Antibody variants against a TPR repeat protein from Orientia tsutsugamushi

The starting design was an antibody Fv whose heavy-chain and light-chain loops rested against helices of a TPR repeat family protein from Orientia tsutsugamushi. No experimental measurements were involved: all structures and binding effects are computational predictions.

The target sequence, possibly one domain of the protein, was: MHQHIIAKGIALNNLEKPKEAIENFDLAIKYNPRFAEAYNNKAISYGKLGKDKEAIVLCDLAKNINLNYVTAYNNKGASLAILGQYEEAIEKL

The starting design was: VH: QVQLVQSGSEVKKPGASVKVSCKASGYNFEYFAISWVRQAPGQGLEWMGWILAIFDETKYGNNLQGRVTVTTDTSTATAYMEVRSLTSDDTAVYYCARGAGPLYPGNFDVWGQGTLVTVSS VL: DVVMTQSPLSLPVTLGQPASISCRSSQSLEPVPGLILLNWFQQRPGQSPRRLIYKGSERASGVPDRFSGSGSGTTFTLKISRVEAEDVGIYYCMQDREYPYTFGQGTKVEIK

The predicted pose of the binder on its target:
């Protein structure tokens, strides 16, 4: 059940519909608020909205909820958010 | 333990404002929404709105027409609710209530003790 | 707004007997199968509300198993299998699917 909700949210993010994706991740949170995957994927949606500080906070929340899950998924999500900041800094070197 | 402790009762005149506080403890305050719910004497419950401190995000009920402002002070883990332009219809017990999980603003799992606000001339 | 309608509004019961409270919503509270965004609260005389049931049927921590919630779509029921003196109070259903969050009118349970 919740995997289908998450999968729909991921697809909506890939279609550049982050606000609709957030609605699906919010449903997944209501289903199980201990599901770190929902918070991590919501972070991706916030990044697409230009809310990068909030995205980093959501990645940290996902890590605090489930360290085993967060390690696998947080590296992927957090790397995308952080690379935007580090790429700019590296270019200035 | 998770706990919400509200400020004391207040008596106000019509046209004044009231600001009720709700101090939270026992959890990571900024990740959970705080809702405000009021109950007029002998009547049911009315949701007024919520605030989620981590994103400075708010939602409000329809019946208050911009007279309500909810805020937080994260450094003291305290939520506030202000009602402006009070009338006798605003006489009620005002409750704060916590959402059930991180970023889950409904499903109120913890309630404050309530604050009686009396509006009389 | 989602209108929540409770029945009955007043429910006198005999101690030790079952009680049943109905709640109907003007829209489905089940956005996806198996997720029911309906909650039940109990308010004892002079006290704050407390959560009894969430997501239609999940019992909150510390709530006795004589309380149960059921229903789907737009029709929901709270049952007390054997009413005790401490169960006196007002019971509210609430939906958290759509803003604004809305409550039923309340059902006052009394011992007759």
């Amino acid at each position: 059940m919740h995997q289908h909700i998450i999968a729909k949210g991921i697809a909506l993010n890939n279609l550049e519909k982050p606000k609709e994706a957030i609605e699906n991740f919010d449903l997944a949170i209501k289903y199980n608020p201990r599901f770190a995957e929902a918070y991590n994927n919501k972070a991706i949606s916030y990044g697409k909205l230009g809310k990068d500080k909030e995205a980093i906070v959501l990645c940290d929340l996902a890590k605090n909820i489930n360290l085993n899950y967060v390690t696998a998924y947080n590296n992927k999500g957090a790397s995308l958010a952080i690379l935007g900041q580090y790429e700019e800094a590296i270019e200035k070197l | 333990q998770v706990q919400l402790v509200q400020s004391g009762s207040e008596v106000k005149k019509p046209g004044a404002s009231v600001k009720v506080s709700c101090k939270a403890s026992g959890y990571n305050f900024e990740y959970f929404a705080i809702s405000w719910v009021r109950q007029a004497p002998g009547q049911g419950l009315e949701w007024m709105g919520w605030i989620l401190a981590i994103f400075d995000e708010t939602k409000y009920g329809n019946n208050l027409q911009g007279r309500v402002t909810v805020t937080t002070d994260t450094s003291t883990a305290t939520a506030y609710m202000e009602v402006r332009s009070l009338t006798s219809d605003d006489t009620a017990v005002y409750y704060c209530a916590r959402g059930a999980g991180p970023l889950y603003p409904g499903n109120f799992d913890v309630w404050g003790q309530g604050t009686l606000v009396t509006v009389s001339s | 707004d989602v209108v929540m309608t409770q029945s009955p509004l007043s429910l006198p019961v005999t101690l030790g007997q079952p009680a049943s409270i109905s709640c109907r919503s003007s829209q489905s509270l089940e956005p996806v199968p198996g997720l029911i965004l309906l909650n039940w609260f109990q308010q004892r005389p002079g006290q704050s509300p407390r959560r009894l049931i969430y997501k239609g049927s999940e019992r909150a921590s510390g709530v006795p198993d004589r309380f149960s919630g059921s229903g789907s779509g737009t029709t929901f029921t709270l049952k007390i299998s054997r009413v005790e003196a401490e169960d006196v109070g007002i019971y509210y259903c609430m939906q958290d699917r759509e803003y604004p969050y809305t409550f039923g009118q309340g059902t006052k349970v009394e011992i007759k």

Residues are numbered sequentially along each chain, not by an antibody scheme. The heavy chain covered a largely hydrophobic patch: its Tyr31 touched target Leu61, its Ile54 met target Val57, and its Phe55 lay against target Glu54 and Leu58. In CDR-H3, heavy-chain Pro102 and Leu103 both contacted target Tyr39 and Leu61, with the proline's backbone hydrogen-bonded to that tyrosine.

A second patch centered on target Lys30, which touched heavy-chain Tyr104 and light-chain Leu35 and Leu37. Light-chain Pro31 rested on target Leu27, and light-chain Lys55 hydrogen-bonded to the backbone of target Lys30 and Tyr31. This design was the first reference, meaning the best design so far, from which each variant was made.

The first variant, light-chain Leu37→Glu, scored below the reference. The leucine had leaned on target Lys30. A glutamate could in principle pair with that lysine, but the variant could not be placed reliably on the target, leaving no evidence that a charge pair replaced the nonpolar contact.

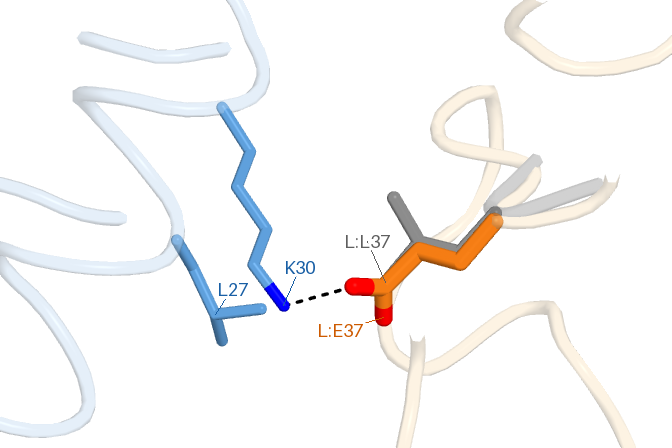
Light-chain Leu37→Glu, with the old side chain in gray, the new one in orange, and target Leu27 and Lys30 in blue. Here and below, any dashes link polar atoms that lie close in one sampled model; the text goes by what most predictions agree on, which may be fewer bonds.

Heavy-chain Gly101→Asp with light-chain Gly34→His and Leu35→Ile was predicted to weaken binding greatly. The glycines had only grazed target Pro33 and Tyr31, respectively, whereas the leucine had spanned target Leu27, Lys30 and Tyr31. No trustworthy pose emerged, and the effects of added charge, added bulk and altered branching could not be separated.

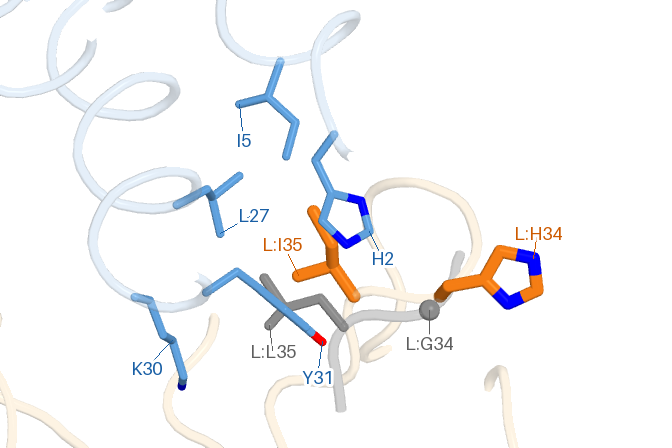
Light-chain Leu35→Ile and Gly34→His, with target His2, Ile5, Leu27, Lys30 and Tyr31.

A variant combining heavy-chain Leu103→Ile with light-chain Val32→Ile and Leu37→Glu was computed to be unfavorable. It altered the leucine on target Tyr39 and Leu61, a valine at the fringe of the interface, and the leucine on target Lys30. Where the replacements sat remained uncertain.

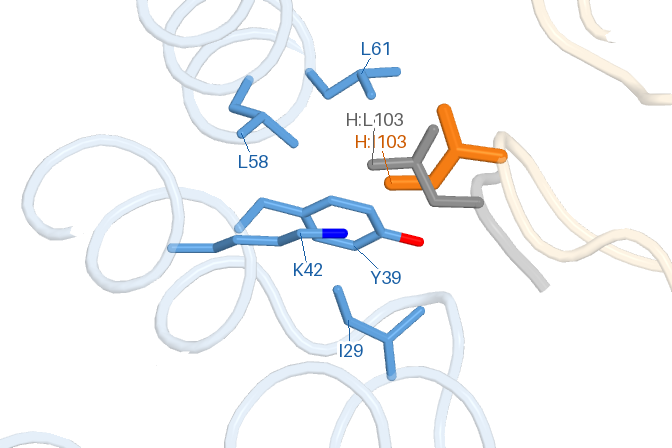
Heavy-chain Leu103→Ile, with target Ile29, Tyr39, Lys42, Leu58 and Leu61.

On its own, heavy-chain Leu103→Ile scored below the reference. The isoleucine still touched target Tyr39 and Leu61, but neighboring heavy-chain Pro102 lost its packing against that tyrosine. Isoleucine branches closer to the backbone than leucine, which may have suited the loop poorly in this pose.

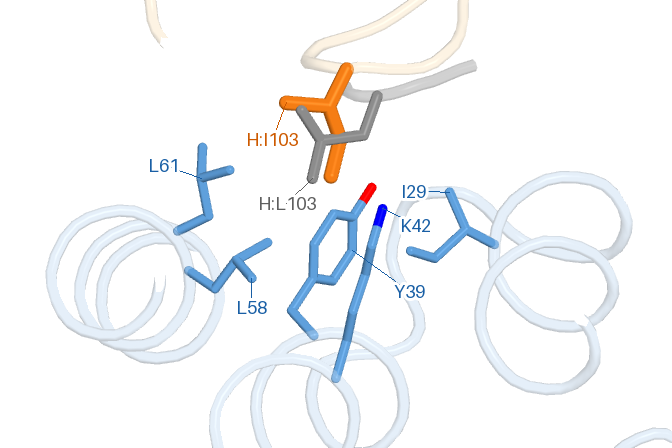
Heavy-chain Leu103→Ile, shown among target Ile29, Tyr39, Lys42, Leu58 and Leu61.

Light-chain Val32→Ile alone scored about level with the reference. In CDR-L1, the valine had just brushed target Ile5 and Leu27, and the longer isoleucine settled against Ile5. That contact brought no clear predicted benefit, so the starting design remained the reference.

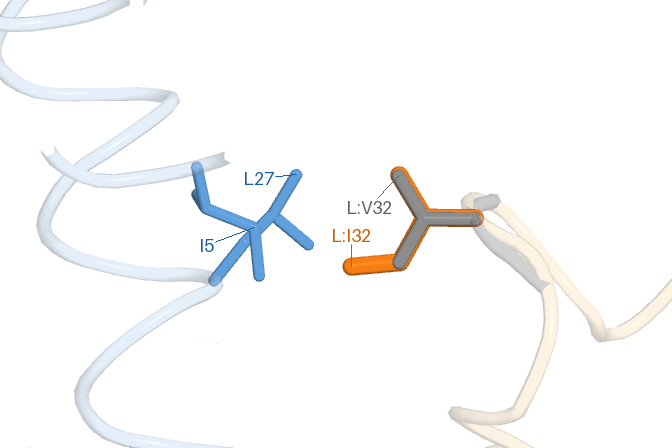
Light-chain Val32→Ile, with target Ile5 and Leu27.

The next variant, heavy-chain Phe55→Met and Tyr104→Ile with light-chain Asp96→Val, was predicted to bind much more weakly. It removed one aromatic ring from target Glu54 and Leu58 and another from target Lys30, along with a negative charge at that lysine's edge. Disturbing both patches at once may have been costly, though the modelled complex was too uncertain to show how.

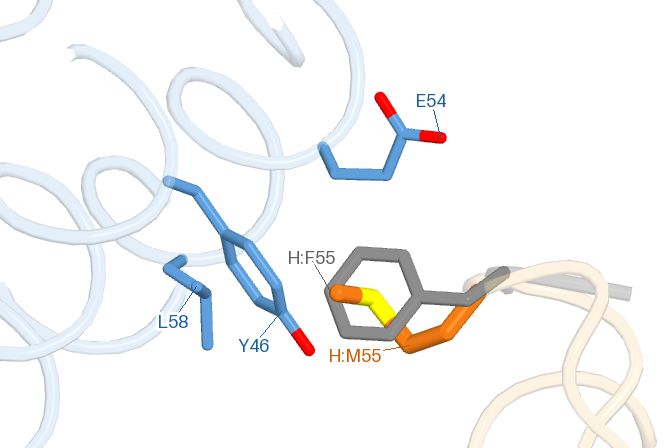
Heavy-chain Phe55→Met, with target Tyr46, Glu54 and Leu58.

Heavy-chain Gly101→Met and Leu103→Ile with light-chain Leu37→Glu were predicted to strengthen binding, and all three were carried forward in a new reference. The methionine lay against target Pro33, which glycine had hardly reached, the isoleucine contacted target Leu58 and Leu61, and the glutamate formed a salt bridge with target Lys30. The pose also shifted. Heavy-chain Tyr104 gained a hydrogen bond to target Asp26 and packing against target Asp26 and Ile29. In exchange, heavy-chain Phe55 left target Leu58, and heavy-chain Pro102 lost its hydrogen bond and packing with target Tyr39.

Two of these mutations had each been computed to be unfavorable alone. Perhaps the methionine encouraged a pose in which they fitted, but it was never tested alone, so the credit belonged to the combination.

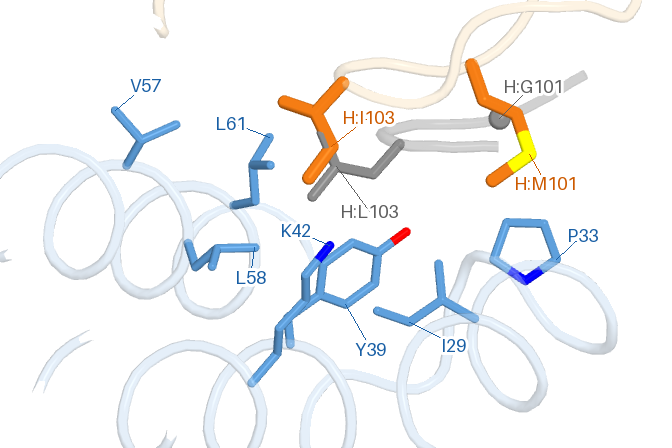
Heavy-chain Leu103→Ile and Gly101→Met, with target Ile29, Pro33, Tyr39, Lys42, Val57, Leu58 and Leu61.

Heavy-chain Phe55→Asn and Met101→Leu with light-chain Val32→Lys scored far below this new reference. The phenylalanine had covered target Glu54 and Val57, the methionine target Pro33, and the valine target Ile5. Polar or charged groups plausibly suited the nonpolar parts of these surfaces badly, but without a dependable structure no single mutation could be blamed.

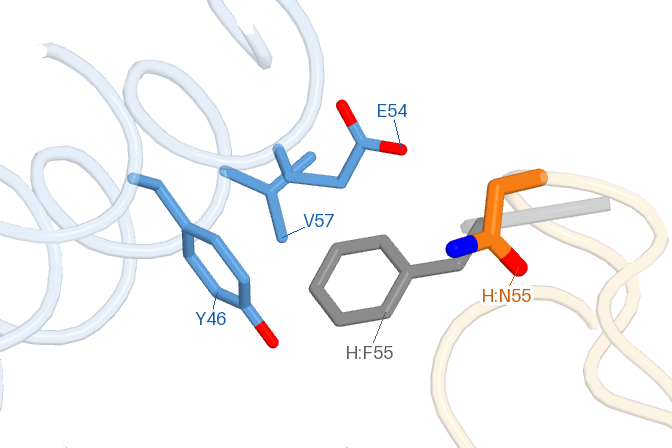
Heavy-chain Phe55→Asn, overlaid on the reference pose, with target Tyr46, Glu54 and Val57.

Heavy-chain Phe55→Ile with light-chain Gly34→Ser and Lys55→Gln was computed to be strongly unfavorable. The isoleucine was hydrophobic but lacked the ring that had met target Glu54 and Val57. The serine added a side chain near target Tyr31, and the glutamine replaced a charged hydrogen-bond donor to the backbone of target Lys30. The new contacts could not be established, so the cause stayed open.

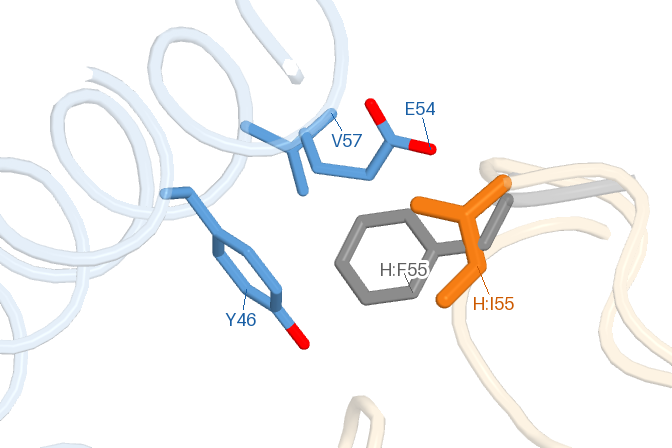
Heavy-chain Phe55→Ile, overlaid on the reference pose, with target Tyr46, Glu54 and Val57.

A variant with heavy-chain Met101→Tyr and light-chain Val32→Thr and Glu37→Leu was predicted to bind far more weakly. The tyrosine still met target Pro33 and the threonine target Ile5, but the leucine could only rest against target Lys30, without a salt bridge. The pose moved, and contacts from the starting design returned: heavy-chain Phe55 with target Leu58, heavy-chain position 103 with target Tyr39, and light-chain Lys55 with the backbone of target Tyr31. Meanwhile, heavy-chain Tyr104 lost its hold on target Asp26 and Ile29. This suggested that the salt bridge and those tyrosine contacts were worth more than the ones regained.

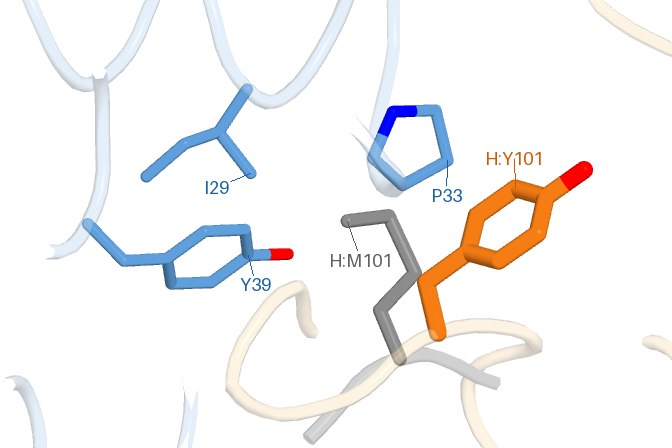
Heavy-chain Met101→Tyr, with target Ile29, Pro33 and Tyr39.

Heavy-chain Pro102→Val and Tyr104→Thr with light-chain Pro31→Leu scored far below the reference. The tyrosine had hydrogen-bonded to target Asp26 and Lys42, a reach that threonine was unlikely to match. The prolines, one skimming target Leu61 and the other lying on target Leu27, may also have held their loops in shape. No reliable pose was available to distinguish these explanations.

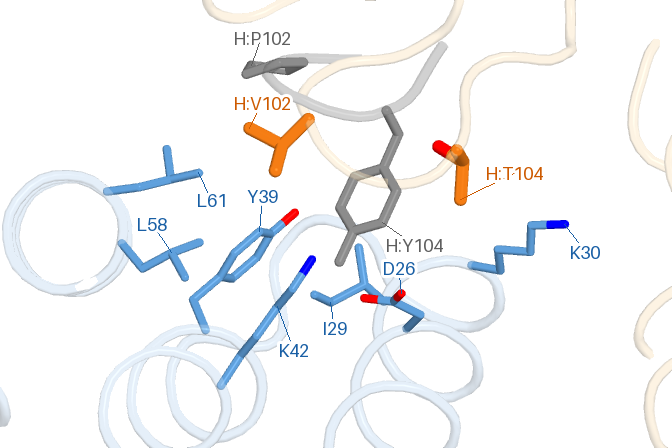
Heavy-chain Tyr104→Thr and Pro102→Val, with target Asp26, Ile29, Lys30, Tyr39, Lys42, Leu58 and Leu61.

Together, heavy-chain Ile54→Asn and light-chain Val32→Ala and Leu35→Met were predicted to weaken binding sharply. They made the partner of target Val57 polar, shortened the partner of target Ile5, and put a more flexible side chain where leucine had bridged target Leu27, Lys30 and Tyr31. Poorer hydrophobic packing was a reasonable guess, although the antibody's placement was unresolved.

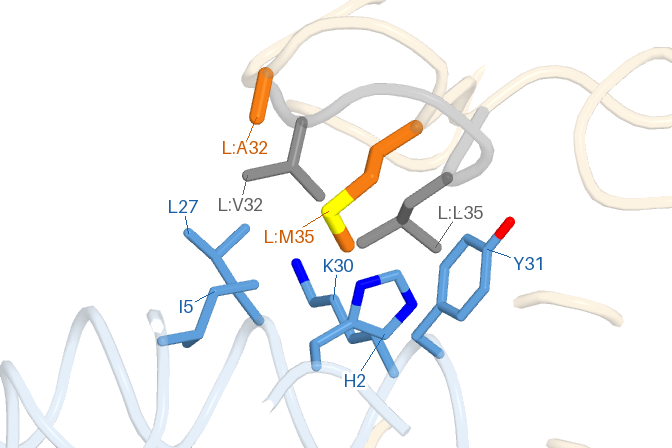
Light-chain Leu35→Met and Val32→Ala, with target His2, Ile5, Leu27, Lys30 and Tyr31.

Heavy-chain Tyr31→Ser with light-chain Leu35→Phe and Glu37→Leu was computed to be highly unfavorable. The variant gave up the ring on target Leu61 and the charge that paired with target Lys30, while adding bulk beside that lysine. Any of these could have contributed, and the structure was too doubtful to say which.

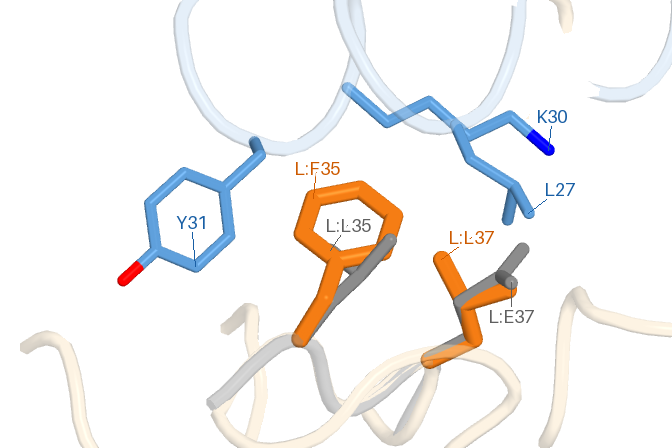
Light-chain Leu35→Phe and Glu37→Leu, overlaid on the reference pose, with target Leu27, Lys30 and Tyr31.

The single mutation heavy-chain Tyr104→Gly scored far below the reference. Glycine could supply neither the tyrosine's hydrogen bonds to target Asp26 and Lys42 nor its packing against target Asp26, Ile29 and Lys30, and it may also have loosened CDR-H3. The variant had no convincing placement, but here the loss could be traced to one position.

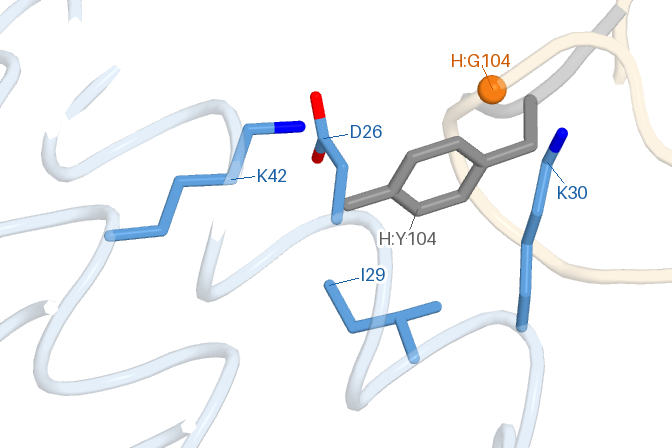
Heavy-chain Tyr104→Gly, with target Asp26, Ile29, Lys30 and Lys42.

With the single mutation light-chain Val32→Ile, the antibody was predicted to bind more tightly, and this variant became the reference. The valine had rested on target Ile5, whereas the isoleucine also reached target Leu27 and Tyr31. The same mutation had been about neutral in the starting design, so the shifted pose had probably brought this surface within range of one extra carbon.

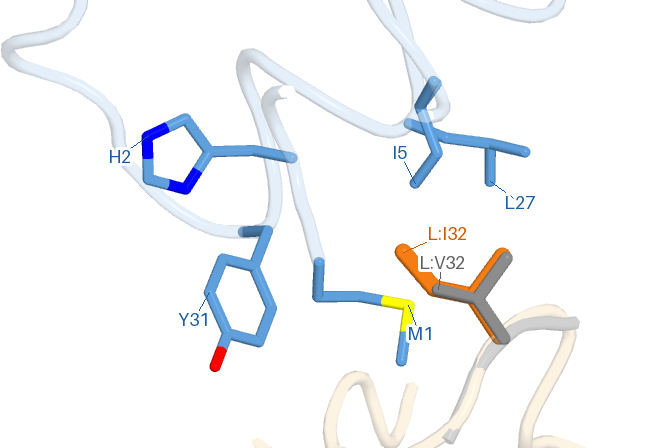
Light-chain Val32→Ile, with target Met1, His2, Ile5, Leu27 and Tyr31.

That variant was the best overall and scored far above the starting design, although its interface was predicted with only moderate confidence. It carried heavy-chain Gly101→Met and Leu103→Ile, and light-chain Val32→Ile and Leu37→Glu.

The final design was: VH: QVQLVQSGSEVKKPGASVKVSCKASGYNFEYFAISWVRQAPGQGLEWMGWILAIFDETKYGNNLQGRVTVTTDTSTATAYMEVRSLTSDDTAVYYCARGAMPIYPGNFDVWGQGTLVTVSS VL: DVVMTQSPLSLPVTLGQPASISCRSSQSLEPIPGLIELNWFQQRPGQSPRRLIYKGSERASGVPDRFSGSGSGTTFTLKISRVEAEDVGIYYCMQDREYPYTFGQGTKVEIK

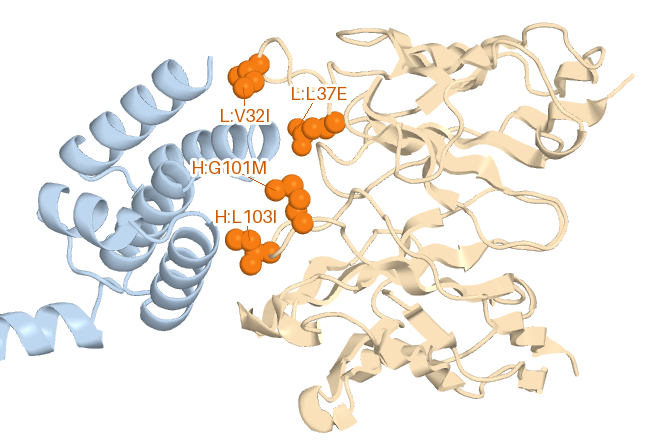
The final complex, with the target in pale blue, the antibody in pale orange, and the side chains that differ from the start as orange spheres.

Overall, the predictions favored a binder that surrounded the target helix running from Asp26 to Tyr31. The clearest requirement was heavy-chain Tyr104, with a ring to lie against target Ile29 and Lys30 and a hydroxyl for hydrogen bonds to target Asp26 and Lys42. A glutamate at light-chain position 37, paired with target Lys30, was favored only in company with methionine at heavy-chain position 101 and isoleucine at 103. In that setting, isoleucine was preferred to valine at light-chain position 32.

The best design also kept heavy-chain Tyr31, Ile54 and Phe55 over target Val57, Leu58 and Leu61, light-chain Leu35 on target Leu27, Lys30 and Tyr31, and light-chain Lys55 on the target backbone, though these were only ever changed in combinations. The predictions argued against removing the aromatic rings, making the hydrophobic contacts polar, or giving up the salt bridge once it had formed.